# Nanobody mutations against a two-component system response regulator

The target was a two-component system response regulator from unclassified Deltaproteobacteria, possibly a single domain of it.

Target sequence: MSKIIIYDADRIIRMLYEMELSELGYDVICSEDVSRCLEMITEAEPDVVVIDRKIGTIDGIDWFSIIRKHFPSLPLILAAAYHLDGSNRQEEIVDFYASKTADLADLKAKISEALNLRR

Starting nanobody (numbered sequentially, not by an antibody scheme): QVQLVESGGGLVQAGGSLRLSCAASGATSGLLLMTWFRQAPGKEREFVAAVTWSRGRTTYLPSVKGRFTISRDNAKNTVYLQMSSLKPEDTAVYYCGGLFFDSSSFGDFMDYWGQGTQVTVSS

Computed backbone of the complex, before any changes:
Amino acid sequence: MSKIIIYDADRIIRMLYEMELSELGYDVICSEDVSRCLEMITEAEPDVVVIDRKIGTIDGIDWFSIIRKHFPSLPLILAAAYHLDGSNRQEEIVDFYASKTADLADLKAKISEALNLRR
Amino acid sequence: QVQLVESGGGLVQAGGSLRLSCAASGATSGLLLMTWFRQAPGKEREFVAAVTWSRGRTTYLPSVKGRFTISRDNAKNTVYLQMSSLKPEDTAVYYCGGLFFDSSSFGDFMDYWGQGTQVTVSS
């Protein structure tokens, strides 16, 4: 069973992610506390990490870069409401960008693509 | 714009039942999730139940599981909370919440909330 960690500050969005992605057969762990991401990733050994853009840079800390440094092979997905232009450093660090869409279609597609990278 | 209007609250004796309704109106396309939260005096707002709009998956606060049932009527854009075996500790203002995908500006998720309906359970 593929394991996914998702960081998002919004409780209702985390609830939606858990309900929708668990139905697809994923083992989903959602958290609002990205500051413990290194501990959580080490303990859970996820196959994919999804990070909402806002939480990924909270307090001026670039958590995308920190995770990439400590877990170079771990697929990372940046989730955001809109796609910024190609000058965004976080989009250059992660493996995939997932836009927020109705029914979560783009996120589901990017998770599937990210899991293929692990093969 | 989306408006959520709750109804069905009232006074009931312990052991009794109530059915809450929440009707969504306005620009209701993009509905993803409907929720019930409650807030007792002096306490923070507490999650009660949720249902996903497309697939009808449900989740509950552990202390109400087996006593409360959330359901939806997609044709009426309405969610219900059937409450049974009510206890005095269920006394609270119950709020309906909705998470919508707004495809207009930026394409983001939007939360909407009703004004709440009072449920009072007497011992």
């Amino acid at each position: 069973m593929s394991k996914i960690i998702i960081y998002d500050a919004d409780r209702i969005i985390r609830m939606l992610y858990e309900m929708e992605l668990s139905e697809l057969g994923y083992d989903v762990i959602c958290s609002e506390d990205v500051s413990r991401c290194l501990e959580m990733i080490t303990e859970a050994e996820p196959d994919v990490v999804v990070i909402d853009r806002k939480i990924g840079t909270i307090d001026g800390i670039d958590w995308f870069s920190i995770i990439r440094k400590h877990f170079p092979s771990l697929p990372l997905i940046l989730a955001a409401a809109y796609h910024l232009d190609g000058s965004n450093r976080q989009e250059e660090i992660v493996d995939f960008y997932a836009s927020k869409t109705a029914d979560l279609a783009d996120l589901k597609a990017k998770i599937s693509e990210a899991l293929n990278l692990r093969r | 714009q989306v408006q959520l209007v709750e109804s069905g609250g009232g006074l009931v004796q312990a052991g009794g039942s109530l059915r809450l309704s929440c009707a969504a109106s306005g620009a209701t396309s993009g509905l993803l999730l409907m929720t019930w939260f409650r807030q007792a005096p002096g306490k923070e707002r507490e999650f009660v139940a949720a249902v996903t709009w497309s697939r009808g998956r449900t989740t509950y606060l552990p202390s109400v599981k087996g006593r409360f049932t959330i359901s939806r009527d997609n044709a009426k854009n309405t969610v219900y909370l059937q409450m049974s075996s009510l206890k005095p500790e269920d006394t609270a203002v119950y709020y309906c919440g909705g998470l919508f995908f707004d495809s207009s500006s930026f394409g983001d998720f939007m939360d909407y909330w009703g004004q709440g309906t009072q449920v009072t359970v007497s011992s």

All structures were computed, and every statement about binding is a prediction drawn from a modeled interface, not a measurement.

## Contacts across the CDR loops

Round 1 introduced L32F, T58H and F106W into the starting nanobody, which served as the first template. Its Leu32 lay against target Leu16 and Ala102, Thr58 grazed target Met19, and Phe106 rested on target Tyr82. The variant came out far behind in the prediction and had no reliable binding pose. All three side chains had grown, so crowding was plausible, although this round could not locate it.

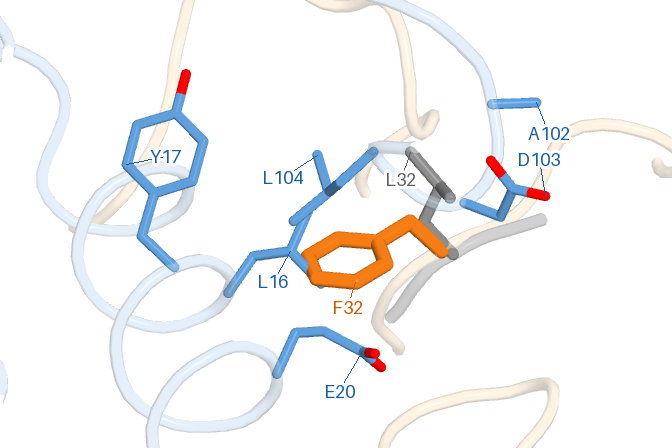
L32F laid onto the template's pose near target Leu16 and Ala102, with the old side chain in gray, the new one in orange and target residues in blue. Dashes in these pictures mark polar contacts in a single prediction; only those that persist from model to model count as bonds in the text.

Round 2 combined R57H, T59W and F109I. In the template, Arg57 touched target Glu23, Thr59 touched target Met19, and Phe109 lay against target Ile13 and Lys100. Together the mutations were predicted to be very harmful. The complex could not be modeled with confidence; the bulk of tryptophan or the loss of the Phe109 ring could have been responsible.

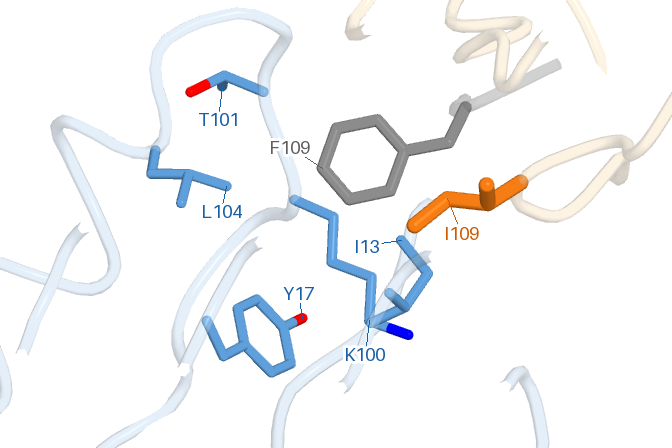
F109I with target Ile13, Tyr17 and Lys100.

In round 3, L32Y, L99Q and D111Y replaced Leu32, which met target Leu16 and Ala102; Leu99, which nestled among target Ile12, Ile13 and Leu16; and Asp111, which sat near the like charge of target Asp10. The prediction put this variant far behind, with its placement uncertain. A polar amide among aliphatic side chains is usually costly, but the two tyrosines may also have contributed.

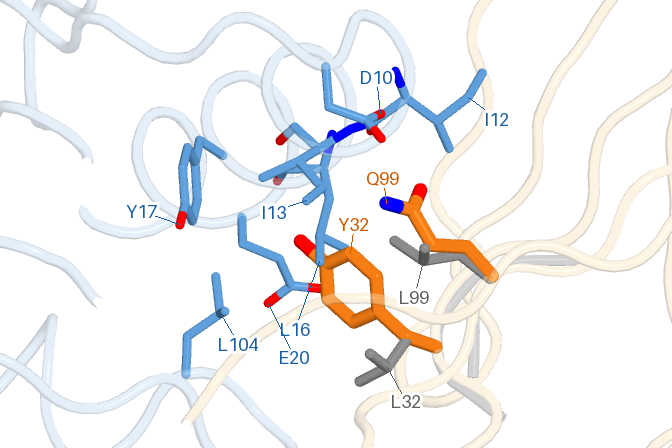
L32Y and L99Q laid onto the template's pose near target Ile12, Ile13 and Leu16.

Round 4 brought L32H, T58Y and G107R. Leu32 again gave up its place beside target Leu16 and Ala102, while Thr58 and Gly107 had only brushed target Met19 and Ala81, respectively. This set, too, was predicted to be strongly harmful. No dependable pose emerged, perhaps because even lightly contacting positions had little room for large side chains.

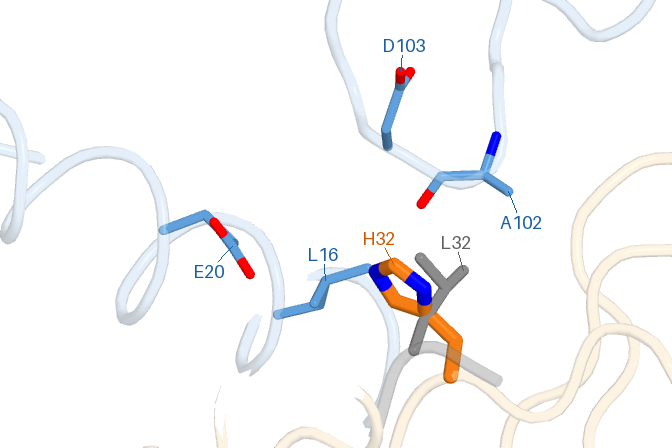
L32H with target Leu16, Glu20 and Ala102.

Round 5 applied L33F, R57K and F109N. Leu33 had covered target Met15 and Leu16, Arg57 had met target Glu23, and Phe109 had contacted target Ile13 and Lys100. The variant fell far behind in the prediction and lacked a trustworthy pose. Lysine preserved the charge at 57, making the two altered hydrophobic contacts the likelier, though unproven, causes.

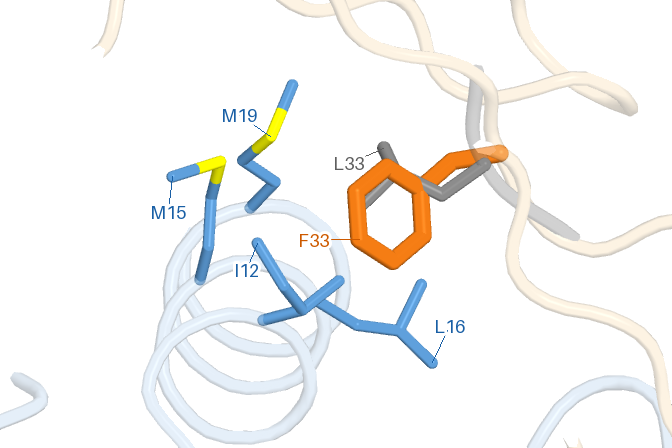
L33F laid onto the template's pose near target Met15, Leu16 and Met19.

## Asp108 and the CDR1 leucines

Round 6 tested D108S alone, at a CDR3 residue that rested against target Ala81. The mutation was predicted to be harmful, and the pose became uncertain. Contact with an alanine hardly explained this, but target Lys100 was nearby, so the carboxylate may have supplied a useful attraction.

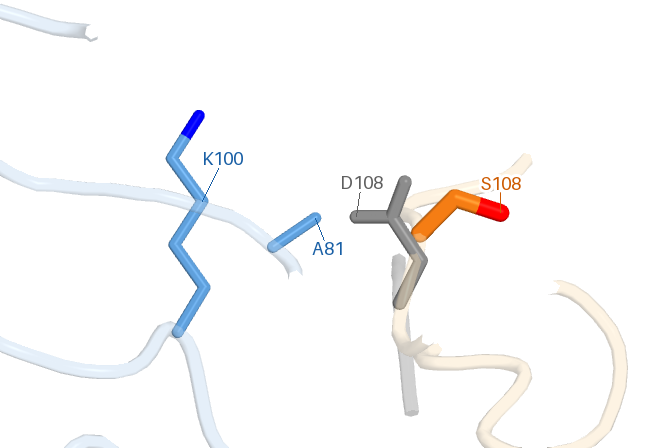
D108S with target Ala81 and Lys100.

Round 7 isolated L32F, at the leucine touching target Leu16 and Ala102. On its own it came out far behind in the prediction, again without a credible pose. Phenylalanine is also hydrophobic, so size or shape was the probable difficulty. This mutation could have accounted for round 1 by itself, and it suggested that the rings placed here in rounds 3 and 4 were also poor fits.

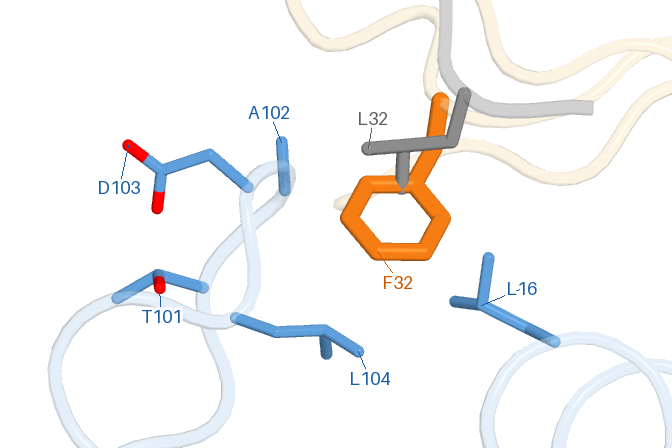
L32F with target Leu16, Ala102 and Leu104.

Round 8 made L33S, shortening the side chain that lay over target Met15 and Leu16. It was predicted to be very harmful, and no settled binding arrangement was found. A small, polar serine presumably left this hydrophobic stretch of helix poorly covered. The starting nanobody remained the template.

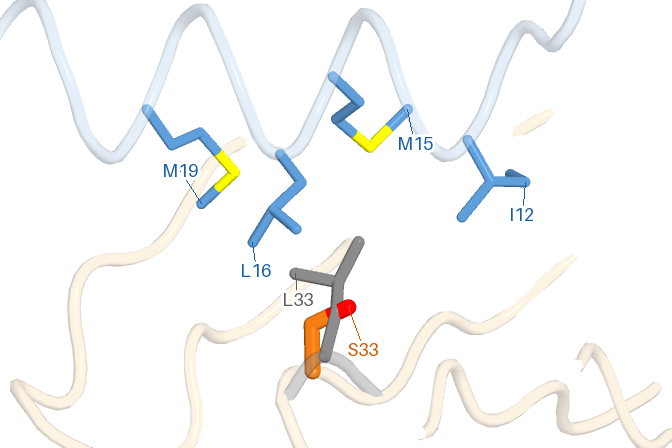
L33S laid onto the template's pose near target Met15 and Leu16.

## CDR2, Leu99 and Phe106 along the target surface

In round 9, S54A removed a hydroxyl from a residue that only just reached target Glu20. The change was predicted to be harmless, with no clear benefit, and the template was unchanged. Ala54 made no persistent target contact, which suggested that the serine had contributed little in this background.

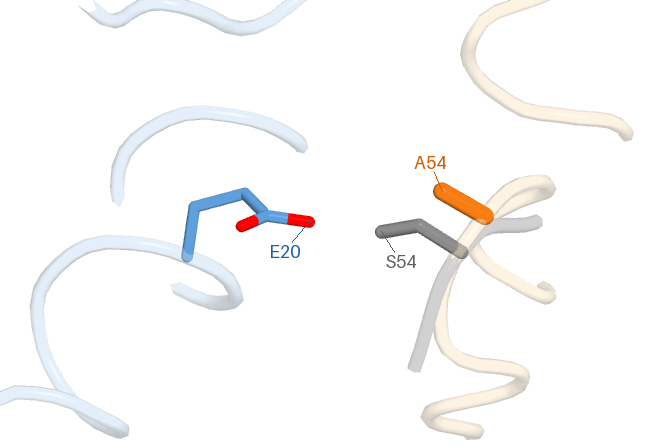
S54A with target Glu20.

Round 10 tested R57I at the arginine lying against target Glu23. The variant came out ahead in the prediction and became the template. Ile57 touched target Met19, Glu20 and Glu23, and binder Thr52 gained contact with Glu20. Although arginine might seem the natural partner for glutamate, a compact hydrophobic side chain apparently fitted better against the methionine and the nonpolar stems of the glutamates.

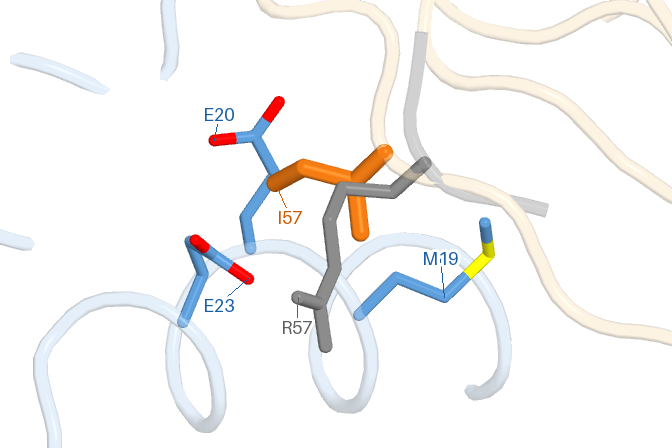
R57I with target Met19, Glu20 and Glu23.

Round 11 paired V51F with L99N. Val51 had marginal contact with target Met19, whereas Leu99 engaged target Ile12, Ile13 and Leu16. The pair was predicted to be highly harmful, leaving no well-defined pose. As in round 3, a polar residue at 99 probably suited the aliphatic patch poorly, although the larger residue at 51 could also have disturbed CDR2.

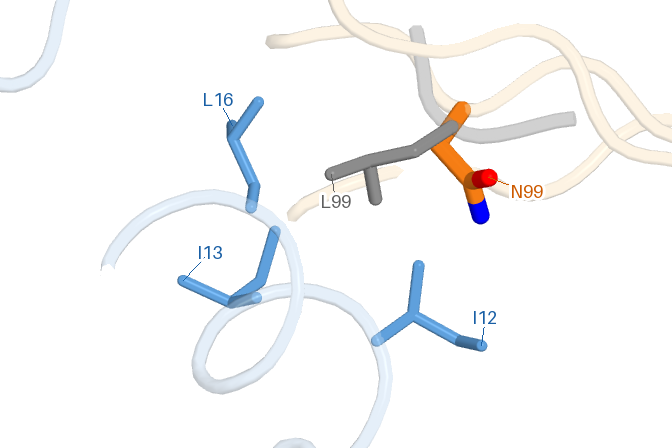
L99N with target Ile12, Ile13 and Leu16.

Round 12 combined R55S and F106G. In the current template, Arg55 formed a salt bridge with target Glu20 but also approached the positive charge of target Lys108, and Phe106 leaned on target Tyr82. The pair was predicted to be helpful, and both mutations were carried forward. Ser55 hydrogen-bonded to Glu20, while Gly106 scarcely reached Tyr82. Serine may have kept a polar link while relieving repulsion, but the credit could not be divided. The aromatic contact at 106 was evidently dispensable in this combination.

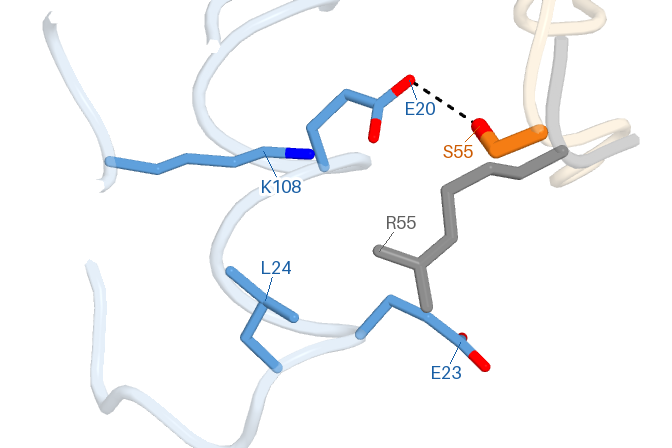
R55S with target Glu20, Glu23 and Lys108.

## The hydrophobic helix face and its acidic borders

Round 13 introduced L33G, S55D and F109Q. Leu33 now spanned target Met15, Leu16 and Met19, Ser55 held its hydrogen bond to target Glu20, and Phe109 met target Ile13 and Lys100. In the prediction the variant came out far behind, and its pose was unresolved. Any of the three could have hurt, since two removed hydrophobic surface and the third put a negative charge beside a glutamate.

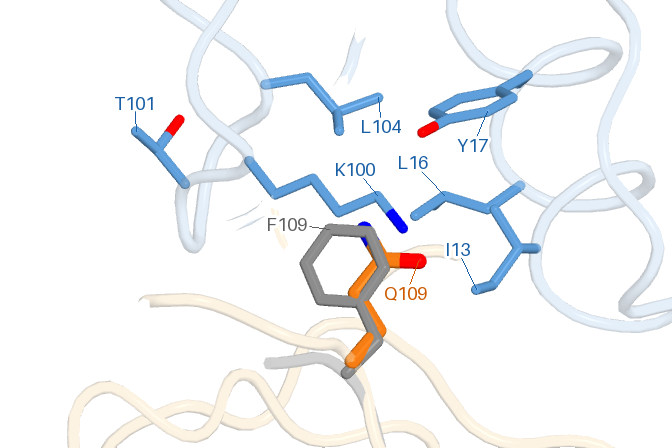
F109Q laid onto the template's pose near target Ile13, Tyr17 and Lys100.

Round 14 made the more conservative L33V at the same leucine over target Met15, Leu16 and Met19. The prediction marked it as very harmful. Val33 retained Leu16 but reached neither methionine, and binder Asp111 lost a contact with target Ile12. Hydrophobicity alone thus seemed insufficient. Together with the serine, glycine and phenylalanine variants, this pointed to a need for leucine's particular reach and shape.

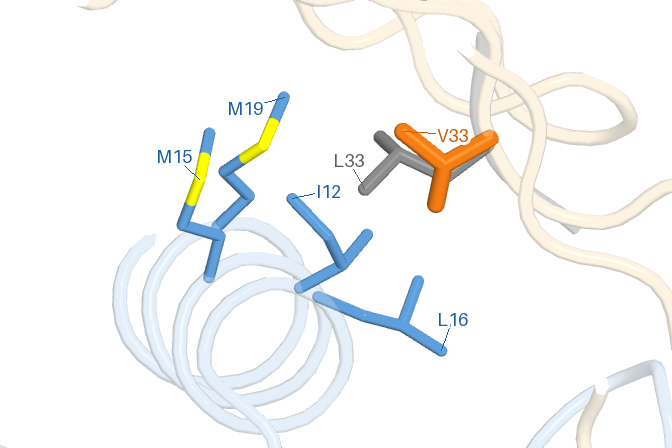
L33V with target Met15, Leu16 and Met19.

In round 15, D111Q replaced the aspartate that touched target Ile12 and lay close to target Asp10. The mutation was predicted to be helpful and joined the template. Gln111 kept the Ile12 contact and hydrogen-bonded to Asp10. A neutral amide had probably turned a repulsion between carboxylates into a compatible pairing.

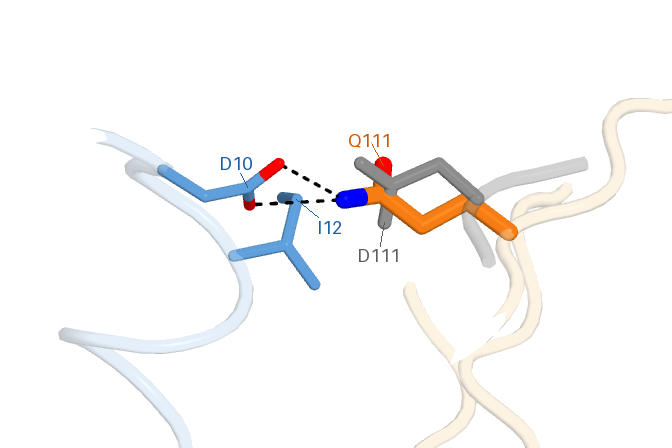
D111Q with target Asp10 and Ile12.

## CDR1 and CDR3 at the target loop around Ala102

Round 16 tested L32P, at the residue contacting target Leu16 and Ala102. It came out behind in the prediction and was not retained. Pro32 kept both contacts, and binder Thr52 and the Ser55 backbone gained hydrogen bonds to target Glu20. Binder Phe109 picked up target Thr101 but lost target Tyr17. These contacts did not readily explain the setback; proline's restricted backbone may have strained CDR1.

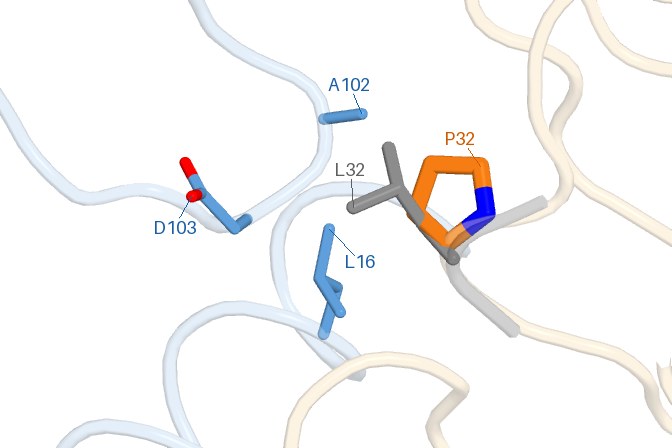
L32P with target Leu16, Ala102 and Asp103.

Round 17 made F101L, where the ring had lain along target Lys100, Thr101 and Ala102. The exchange was predicted to be harmless but no improvement, so the template stood. Leu101 touched the same residues, implying that this site did not require an aromatic side chain.

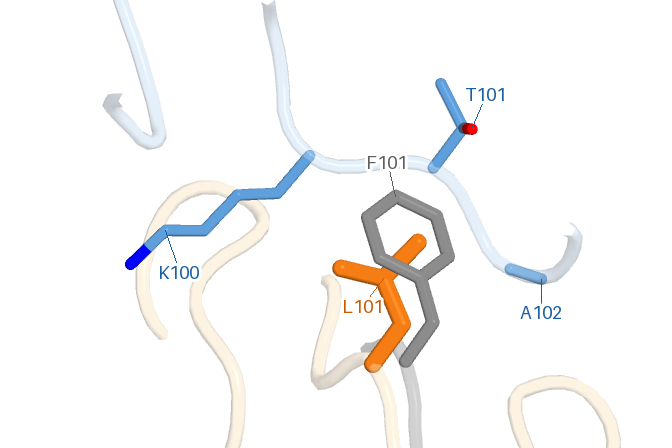
F101L with target Lys100, Thr101 and Ala102.

Round 18 combined G30N, L32A and F101L. Gly30 had no lasting target contact, Leu32 met target Leu16 and Ala102, and Phe101 ran along target Lys100 to Ala102. The combination came out ahead in the prediction, and all three mutations were kept. Asn30 lightly touched Ala102, Ala32 preserved both of the leucine's contacts, and Leu101 kept Lys100 and Thr101.

Elsewhere, binder Thr52 gained a hydrogen bond to target Glu20, and binder Ser54 reached target Asp103. Binder Phe109 traded target Tyr17 for Leu16, and Gln111 lost its hydrogen bond to target Asp10. A smaller residue at 32 may have allowed closer seating without proline's constraint, consistent with the poor showing of aromatic rings there. F101L alone had made little difference, but neither G30N nor L32A was tested separately.

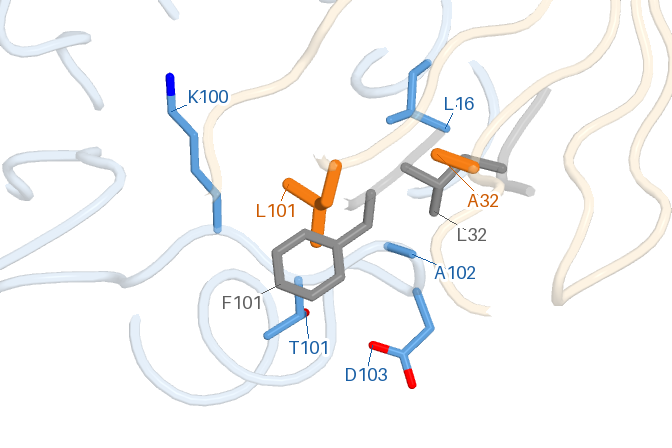
F101L and L32A with target Leu16, Lys100, Thr101 and Ala102.

## The complete interface

The best design was the round 18 variant, carrying G30N, L32A, R55S, R57I, F101L, F106G and D111Q. It came out far ahead of the starting nanobody in the prediction, and its interface was modeled with confidence.

Final sequence: QVQLVESGGGLVQAGGSLRLSCAASGATSNLALMTWFRQAPGKEREFVAAVTWSSGITTYLPSVKGRFTISRDNAKNTVYLQMSSLKPEDTAVYYCGGLFLDSSSGGDFMQYWGQGTQVTVSS

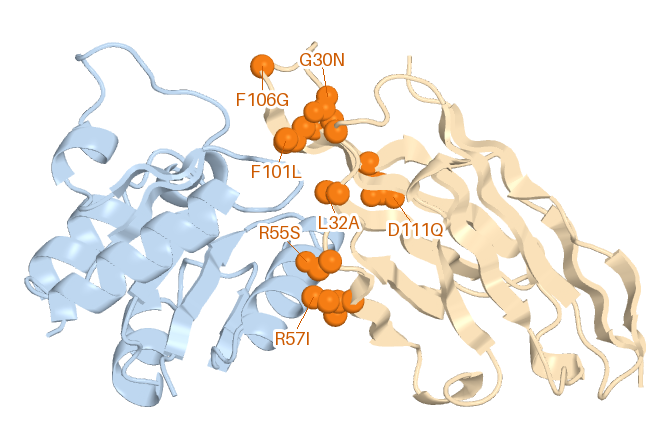
The whole final complex, with the target in pale blue, the binder in pale orange and side chains that differ from the start as orange spheres.

The predictions favored well-fitted hydrophobic cover for the target helix bearing Ile12, Ile13, Met15, Leu16 and Met19. Binder Leu33 had the clearest support, since both serine and valine were very harmful on their own. Binder Leu99 and Phe109 also covered this face, although their replacements were tested only in combinations. Framework Phe37 and Phe47, never varied, met target Arg11 and Ile12, and target Met15, respectively. Near the target loop around Ala102, the best design used a small alanine at binder position 32, while either leucine or phenylalanine served at 101.

At the charged borders, the predictions favored isoleucine over arginine at binder position 57, and the final model offered target Glu20 hydrogen bonds from the small hydroxyl residues Thr52, Ser54 and Ser55. Neutral glutamine was preferred to aspartate at binder position 111, near target Asp10, even though its hydrogen bond did not persist. Binder Asp108 was worth keeping: it formed salt bridges with target Lys54 and Lys100 in the final model, a plausible reason for the cost of D108S.

The predictions disfavored aromatic rings or proline at binder position 32, shorter side chains at 33, loss of the acid at 108, and like charges facing each other across the interface. With less certainty, they also argued against polar replacements at 99 and 109.